Recognition of an HTH hxlR-type protein by a nanobody

The target was an HTH hxlR-type domain-containing protein from Branchiibius, or possibly one domain of it: MLIDDAEHGDLAALAELARVLTFRNLRLLELLRQAEAPALPRDLGLTAGDLNAAEKLRILARVGLVRPVPTKPLRYVIEPGVLPRLGKLVARLGAKQAVAVGSVAGASGPTK

The binder was a nanobody (VHH), which began as: QVQLVESGGGLAKPGGSLRLSCVATGTTGRVRYMGWYRQAPGKDRELVAEIFRNGIINYADSVKGRFTISRDDAKNAVYLQMSDLKSEDTAVYYCNIYISYDVDGLNQYSFYWGQGTRVTVSS

In silico complex, binder last:
């Protein structure tokens, strides 16, 4: 998974992960986190106002941030154990920027 | 680790009743979601009923009015009372539980399936 490669120091994987973490993809991820349950792409898309939520969830699954639940209907969950790992990667990016401006970037994701 | 123990399946006649139970053990996390799914031979696993941490309940249209989901948080248990059983209810029934853990101030989530309990409805 892309997140695994990024954790092992693959800078190209880290850059690609950052490109996947668009505002709209992060919004879907946060809505899924807030659900604290398996969620339908359609329901997440309606809440987010995002007609392409299903495709975005497939991309998030491909990079290892969410997991499909292969049921009828298809649902998604946050990939088990992934959120602390993602937070550490983001903190590494923020720490590099904080050194450049003399401040420390936050360790957690932006949201809520 | 977390184990889900399902029970209460078996053989029933049309119009009969069964009560399924699922008990989660070995968890230090908080149960956020509990659900029942079913899978008939050659078909996809489908939602039957679910209950969220805020008490909201959803049923599949095919079981609404006949099945009742409930939970007992003290026991980490979820139940499915099945009444007015029909042949199309024949399936393996799986419980499903979503658990949160606090790890370094961040919620971490794990998702568990039971082993399944068989329900057969036939004349």
């Amino acid at each position: 998974m892309l997140i695994d490669d990024a954790e092992h120091g693959d800078l190209a994987a880290l850059a690609e992960l950052a490109r996947v973490l668009t505002f709209r993809n992060l919004r879907l991820l946060e809505l899924l986190r807030q659900a604290e349950a398996p969620a339908l792409p359609r329901d997440l898309g309606l809440t987010a106002g995002d007609l392409n939520a299903a495709e975005k969830l497939r991309i998030l699954a491909r990079v290892g941030l969410v997991r499909p639940v292969p049921t009828k209907p298809l649902r998604y969950v946050i990939e088990p154990g992934v959120l602390p790992r993602l937070g550490k990667l983001v903190a590494r990016l923020g720490a590099k920027q904080a050194v450049a401006v003399g401040s420390v970037a936050g360790a957690s994701g932006p949201t809520k | 680790q977390v184990q889900l123990v399902e029970s209460g399946g078996g053989l029933a006649k049309p119009g009969g009743s069964l009560r399924l139970s699922c008990v989660a053990t070995g968890t230090t996390g908080r149960v956020r979601y509990m659900g029942w799914y079913r899978q008939a031979p050659g078909k996809d696993r489908e939602l039957v009923a679910e209950i969220f941490r805020n008490g909201i309940i959803n049923y599949a249209d095919s079981v609404k009015g006949r099945f009742t989901i409930s939970r007992d948080d003290a026991k980490n248990a979820v139940y499915l009372q099945m009444s007015d059983l029909k042949s199309e209810d024949t399936a393996v029934y799986y419980c499903n539980i979503y658990i949160s853990y606090d790890v370094d101030g961040l919620n971490q989530y794990s998702f568990y399936w039971g082993q399944g309990t068989r329900v057969t409805v036939s004349s």

The site combined helix, strand and loop residues. On the target, A37, P38, V69 and V77 offered a nonpolar patch, E36 and R75 supplied charges, and L83 and P84 presented a helical surface to the nanobody's CDR3. The nanobody framework met a target loop at T71 and K72.

Every structure and every effect on binding described here was computed rather than measured. Numbering is sequential along each chain and follows no antibody scheme. Each mutant was made from, and compared with, the best nanobody so far, called the baseline.

The swap R32→M in CDR1 gave a predicted loss. Methionine still lay against target E36 but could not replace the arginine's salt bridge, which probably accounted for part of the cost. A backbone hydrogen bond between framework L47 and target K72 also disappeared.

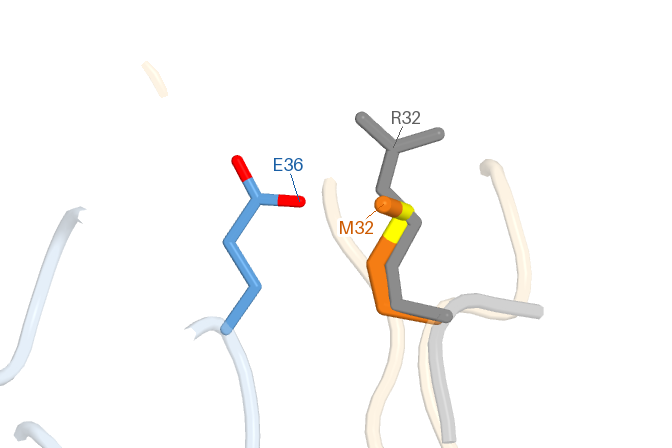
R32→M beside target E36, with the old side chain gray, the new one orange and the target's residues blue. Dashes in these pictures mark polar contacts in a single prediction; the text follows the consensus of the predictions, so the two can differ.

With Y98→V in CDR3, predicted binding was greatly reduced. The tyrosine had rested on target E36, A37 and V77, whereas the mutant could not be placed reliably on the target. Valine is hydrophobic, but was presumably too short to span this surface.

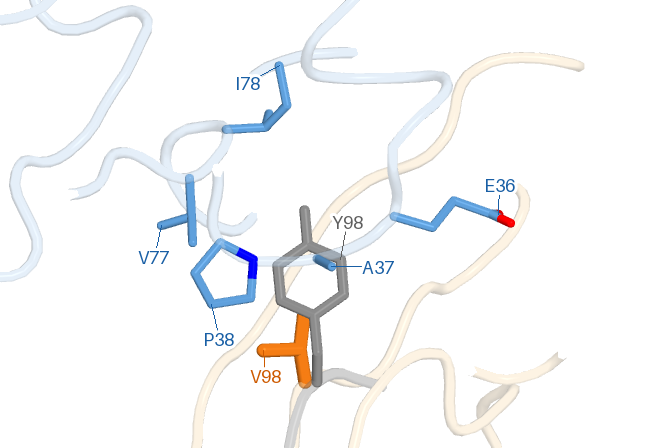
Y98→V laid onto the baseline's pose, with target E36, A37, P38 and V77.

The CDR2 mutant F52→K was far inferior by the score. Phenylalanine had covered target A37, and with lysine no dependable binding mode emerged. An alanine methyl group offers nothing to a charged amine, which may explain the result.

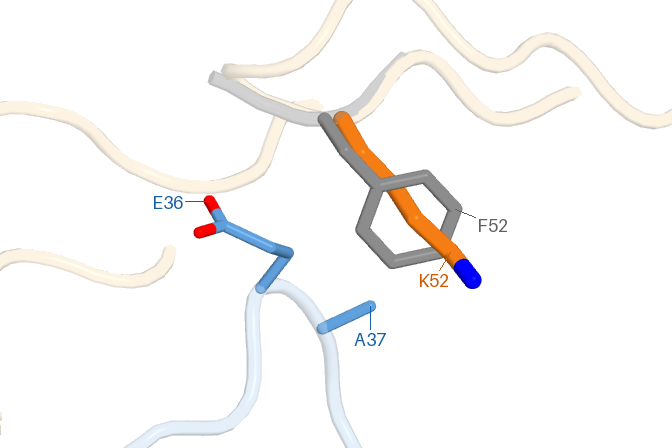
F52→K near target E36 and A37.

Y109→A in CDR3 had a strongly negative predicted effect. The tyrosine had contacted target R33, E36 and L83 and formed a hydrogen bond to E36. Alanine removed ring and hydroxyl together, so their roles could not be separated, and the geometry of the complex became uncertain.

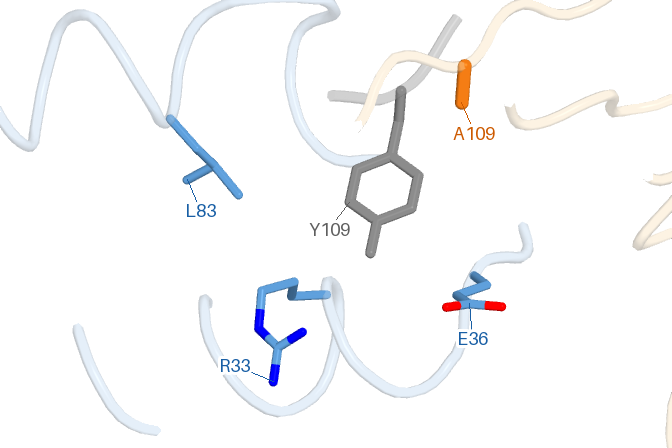
Y109→A among target R33, E36 and L83.

Combining Y98→N with Y109→F produced a large predicted loss. The first swap put a small polar amide where a ring had met target A37 and V77, and the second removed the hydroxyl available to target E36. No trustworthy complex was obtained, and neither swap could be blamed alone.

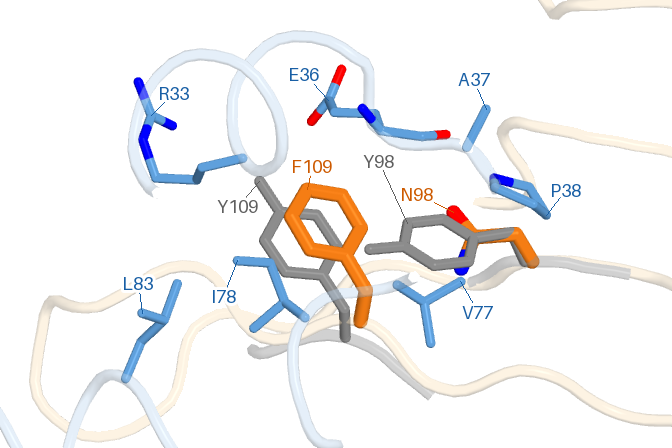
Y98→N and Y109→F laid onto the baseline's pose, with target R33, E36, A37, V77 and L83.

Y33→D in CDR1 sharply reduced predicted binding. The ring had lain over target A37 and P38, and without it the nanobody's placement was unresolved. Aspartate probably covered these nonpolar residues poorly, and its charge may have been repelled by target E36.

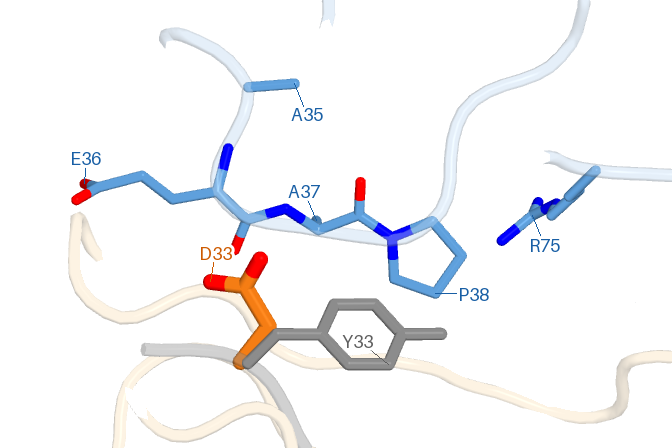
Y33→D laid onto the baseline's pose, with target E36, A37, P38 and R75.

For the CDR3 pair L106→I and F111→E, the predicted effect was strongly negative. L106 had touched target P84, while F111 had covered target P38, V69 and V77. The mutant had no well-defined bound position. A carboxylate on that hydrophobic patch seemed the likelier cause, although the swaps were not tested separately.

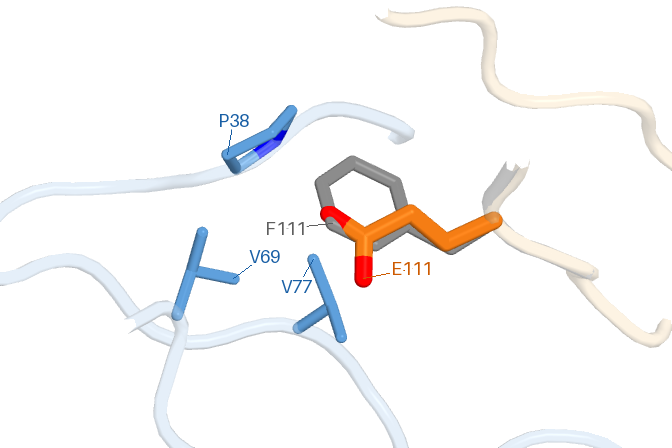
F111→E laid onto the baseline's pose, with target P38, V69 and V77.

S110→M in CDR3 gave a predicted gain. Serine had only grazed target P80, whereas methionine settled against it, plausibly because a longer nonpolar chain could reach the proline ring. Elsewhere, nanobody V103 came into contact with target P84, and nanobody Y109 gained a hydrogen bond to target R33. This mutant became the baseline.

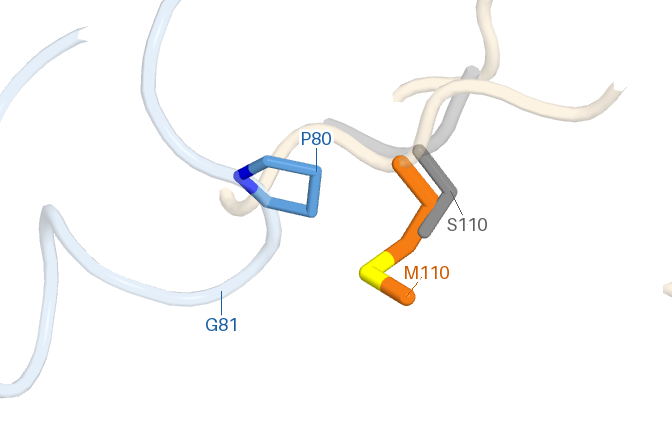
S110→M beside target P80 and G81.

The mutant carrying Y33→L in CDR1 and R53→L in CDR2 was far inferior by the score. It gave up the ring over target A37 and P38 along with the arginine that formed a salt bridge to target E36, and could not be positioned with confidence. Either swap, or both, could have been responsible.

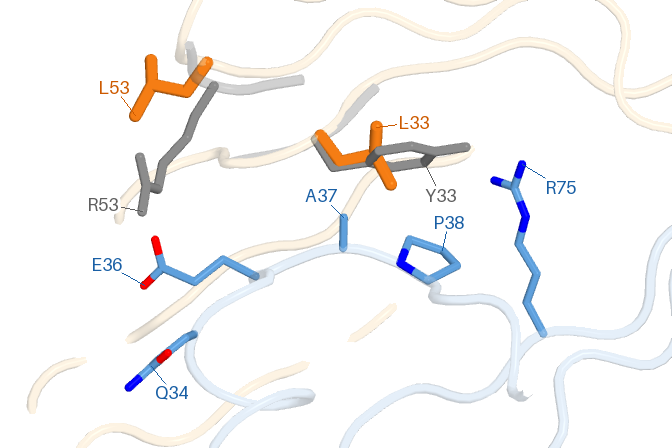
Y33→L and R53→L laid onto the baseline's pose, with target E36, A37 and P38.

Made alone, Y109→F caused a large predicted loss. In this baseline the tyrosine formed hydrogen bonds to target R33 and E36, lay against them and target I78 and L83, and had a backbone hydrogen bond with target G81. Phenylalanine retained the ring yet yielded no reliable complex, suggesting that the hydroxyl helped anchor CDR3.

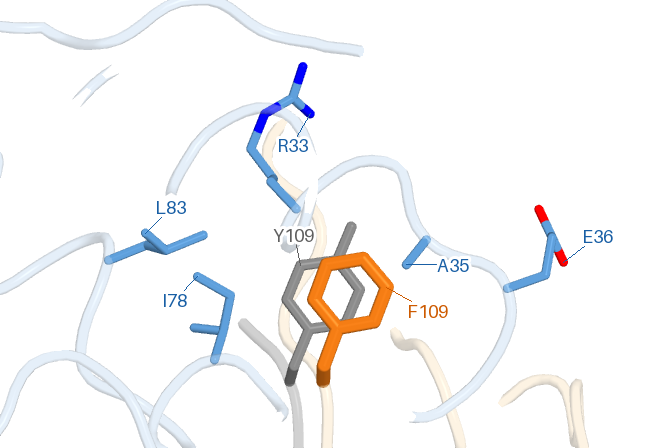
Y109→F among target R33, E36, I78 and L83.

With L106→V and F111→L together, predicted binding improved. Nanobody residue 106 only brushed target P84 before and after, while L111 kept contact with target P38 and V69 but not V77. Nanobody Y98 gained contact with target P38, although V103 left target P84 and Y109 lost its backbone bond to target G81. Leucine, unlike the earlier glutamate, kept position 111 nonpolar and may have let its neighbors fit better, but the gain could be assigned only to the pair. Both swaps were carried forward.

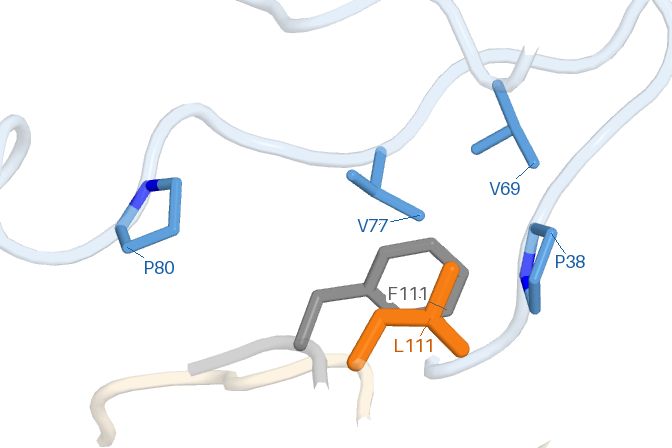
F111→L with target P38, V69, V77 and P80.

The CDR3 mutant Q108→D was superior by the score. Like glutamine, aspartate formed a hydrogen bond to the backbone of target G81 and rested on target P84, so its own contacts did not explain the gain. A shorter, charged acceptor may have suited that backbone better, and nanobody V103 also returned to target P84. The swap joined the baseline.

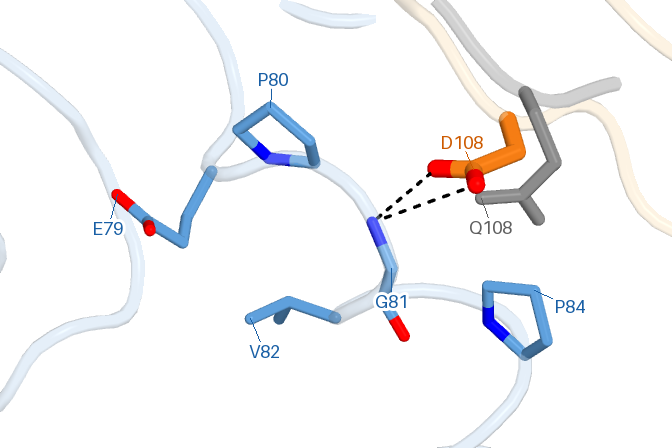
Q108→D near target P80, G81, V82 and P84.

V103→Q in CDR3 had a negative predicted effect. Both side chains touched target P84, leaving no obvious explanation in the contacts. A compact hydrocarbon may simply have suited the proline better than a flexible amide, and valine was retained.

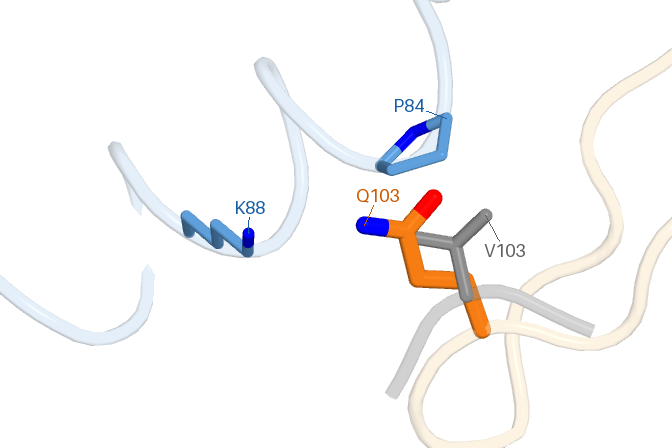
V103→Q near target P84 and K88.

Y98→F greatly reduced predicted binding. The ring still met target E36, A37, P38 and V77, but nanobody Y109 lost its hydrogen bonds to target R33 and E36, and nanobody V106 parted from target L83. The Y98 hydroxyl therefore seemed to matter indirectly, perhaps by setting how CDR3 sat on the site.

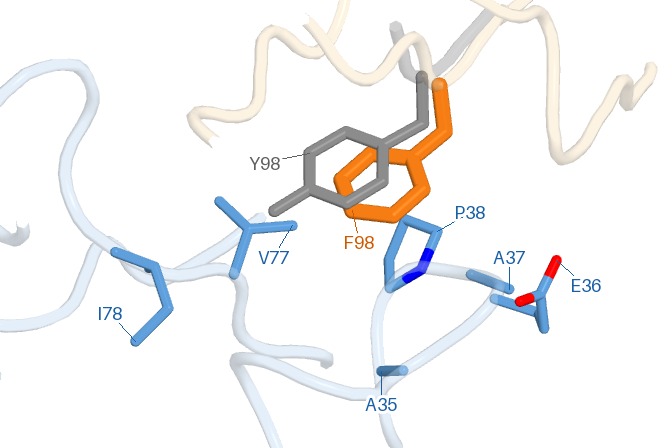
Y98→F with target E36, A37, P38 and V77.

Repeated on the current baseline, R32→M gave a large predicted loss. The salt bridge to target E36 again vanished, as did the backbone bond between framework L47 and target K72. This time nanobody Y109 also lost its hydrogen bonds to target R33 and E36, possibly explaining the heavier penalty. A new contact between framework W113 and target V69 did not compensate.

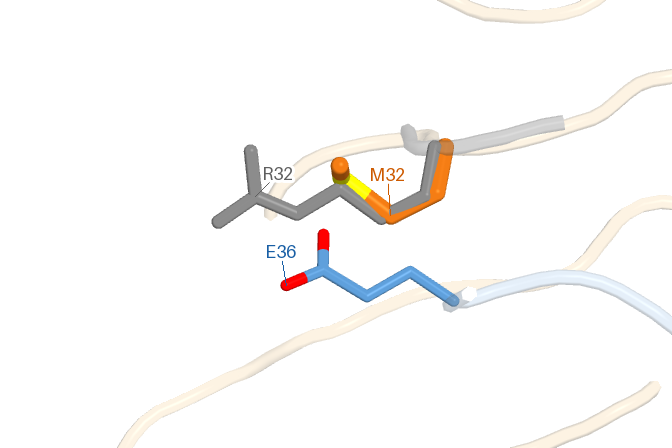
R32→M beside target E36.

After V106→A, predicted binding was essentially unchanged. Valine had reached target L83 and P84 in this baseline, whereas alanine reached only P84, so the missing contact apparently contributed little. The baseline kept valine.

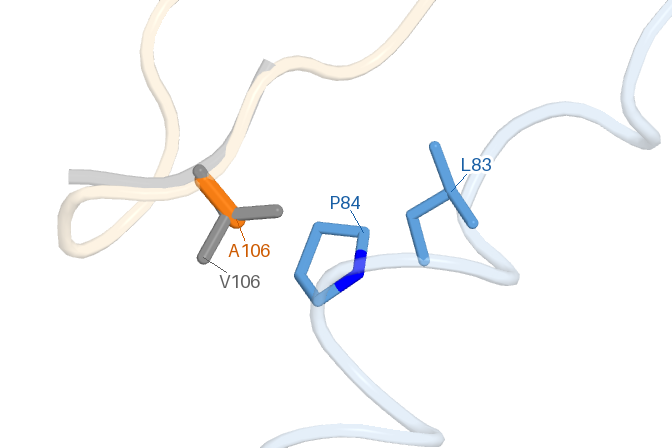
V106→A beside target L83 and P84.

The mutant Y98→W was far inferior by the score. Tryptophan preserved the contacts with target E36, A37, P38 and V77, but nanobody V103 and V106 lost touch with target P84 and L83, respectively, and nanobody Y109 lost its hydrogen bond to target E36. As with the smaller phenylalanine, an aromatic ring was not enough, which suggested that the loop depended on tyrosine's particular shape and hydroxyl.

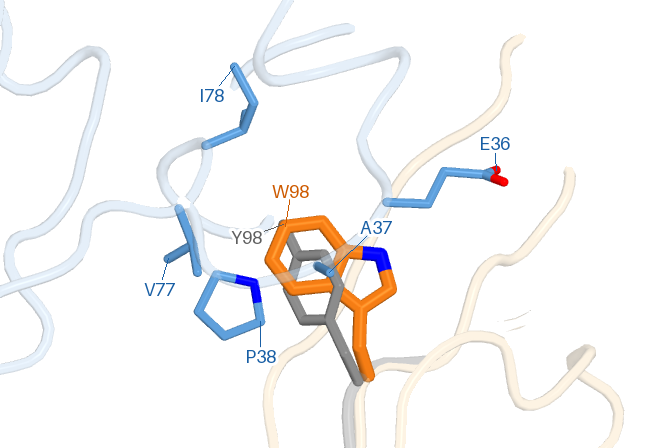
Y98→W with target E36, A37, P38 and V77.

The predicted effect of F52→H was strongly negative. Histidine scarcely reached target A37, and nanobody Y109 lost its hydrogen bonds to target R33 and E36 as well as its packing against E36. Together with the lysine result, this pointed to a preference for a bulky nonpolar side chain at nanobody position 52.

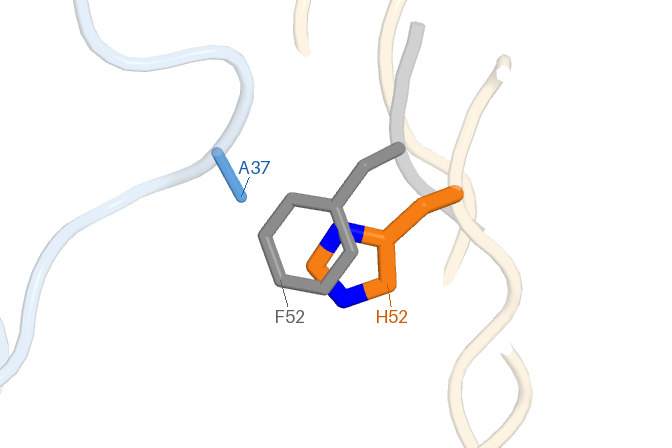
F52→H beside target A37.

The best design overall carried L106→V, Q108→D, S110→M and F111→L, all in CDR3. It was far superior to the starting nanobody by the score, and its interface was predicted with confidence. Its sequence was: QVQLVESGGGLAKPGGSLRLSCVATGTTGRVRYMGWYRQAPGKDRELVAEIFRNGIINYADSVKGRFTISRDDAKNAVYLQMSDLKSEDTAVYYCNIYISYDVDGVNDYMLYWGQGTRVTVSS

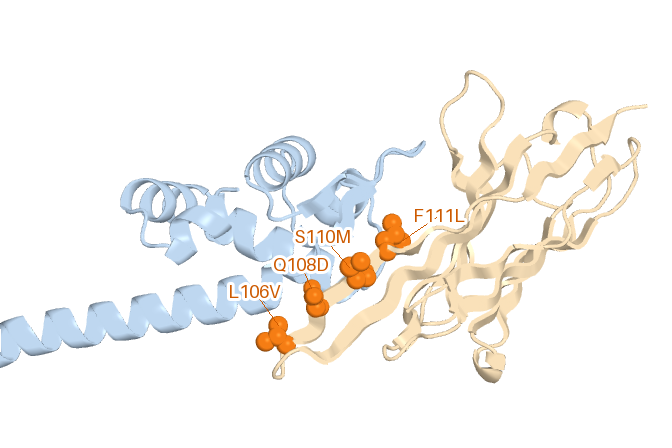
The whole final complex, with the target pale blue, the nanobody pale orange and the side chains that differ from the start as orange spheres.

The predictions favored a binder organized around target E36 and the adjoining nonpolar patch. On the nanobody, this meant tyrosines at 98 and 109, phenylalanine at 52 over target A37, and arginine at 32 paired with target E36. Nanobody Y33 was also best kept, though only aspartate was tried there alone, and R53 was changed only in a pair. The framework contacts and the salt bridges from nanobody E50 and D104 to target R75 and K88, respectively, were present in the final model but untested.

Around that core, the predictions favored methionine at nanobody position 110 against target P80, aspartate at 108 by the backbone of target G81, valine at 103 on target P84, and leucine at 111 together with valine at 106, where alanine served about as well. They argued against placing charged or small polar groups on the nonpolar patch, removing the charge at nanobody position 32, or treating other aromatic residues as equivalents of the tyrosines at 98 and 109.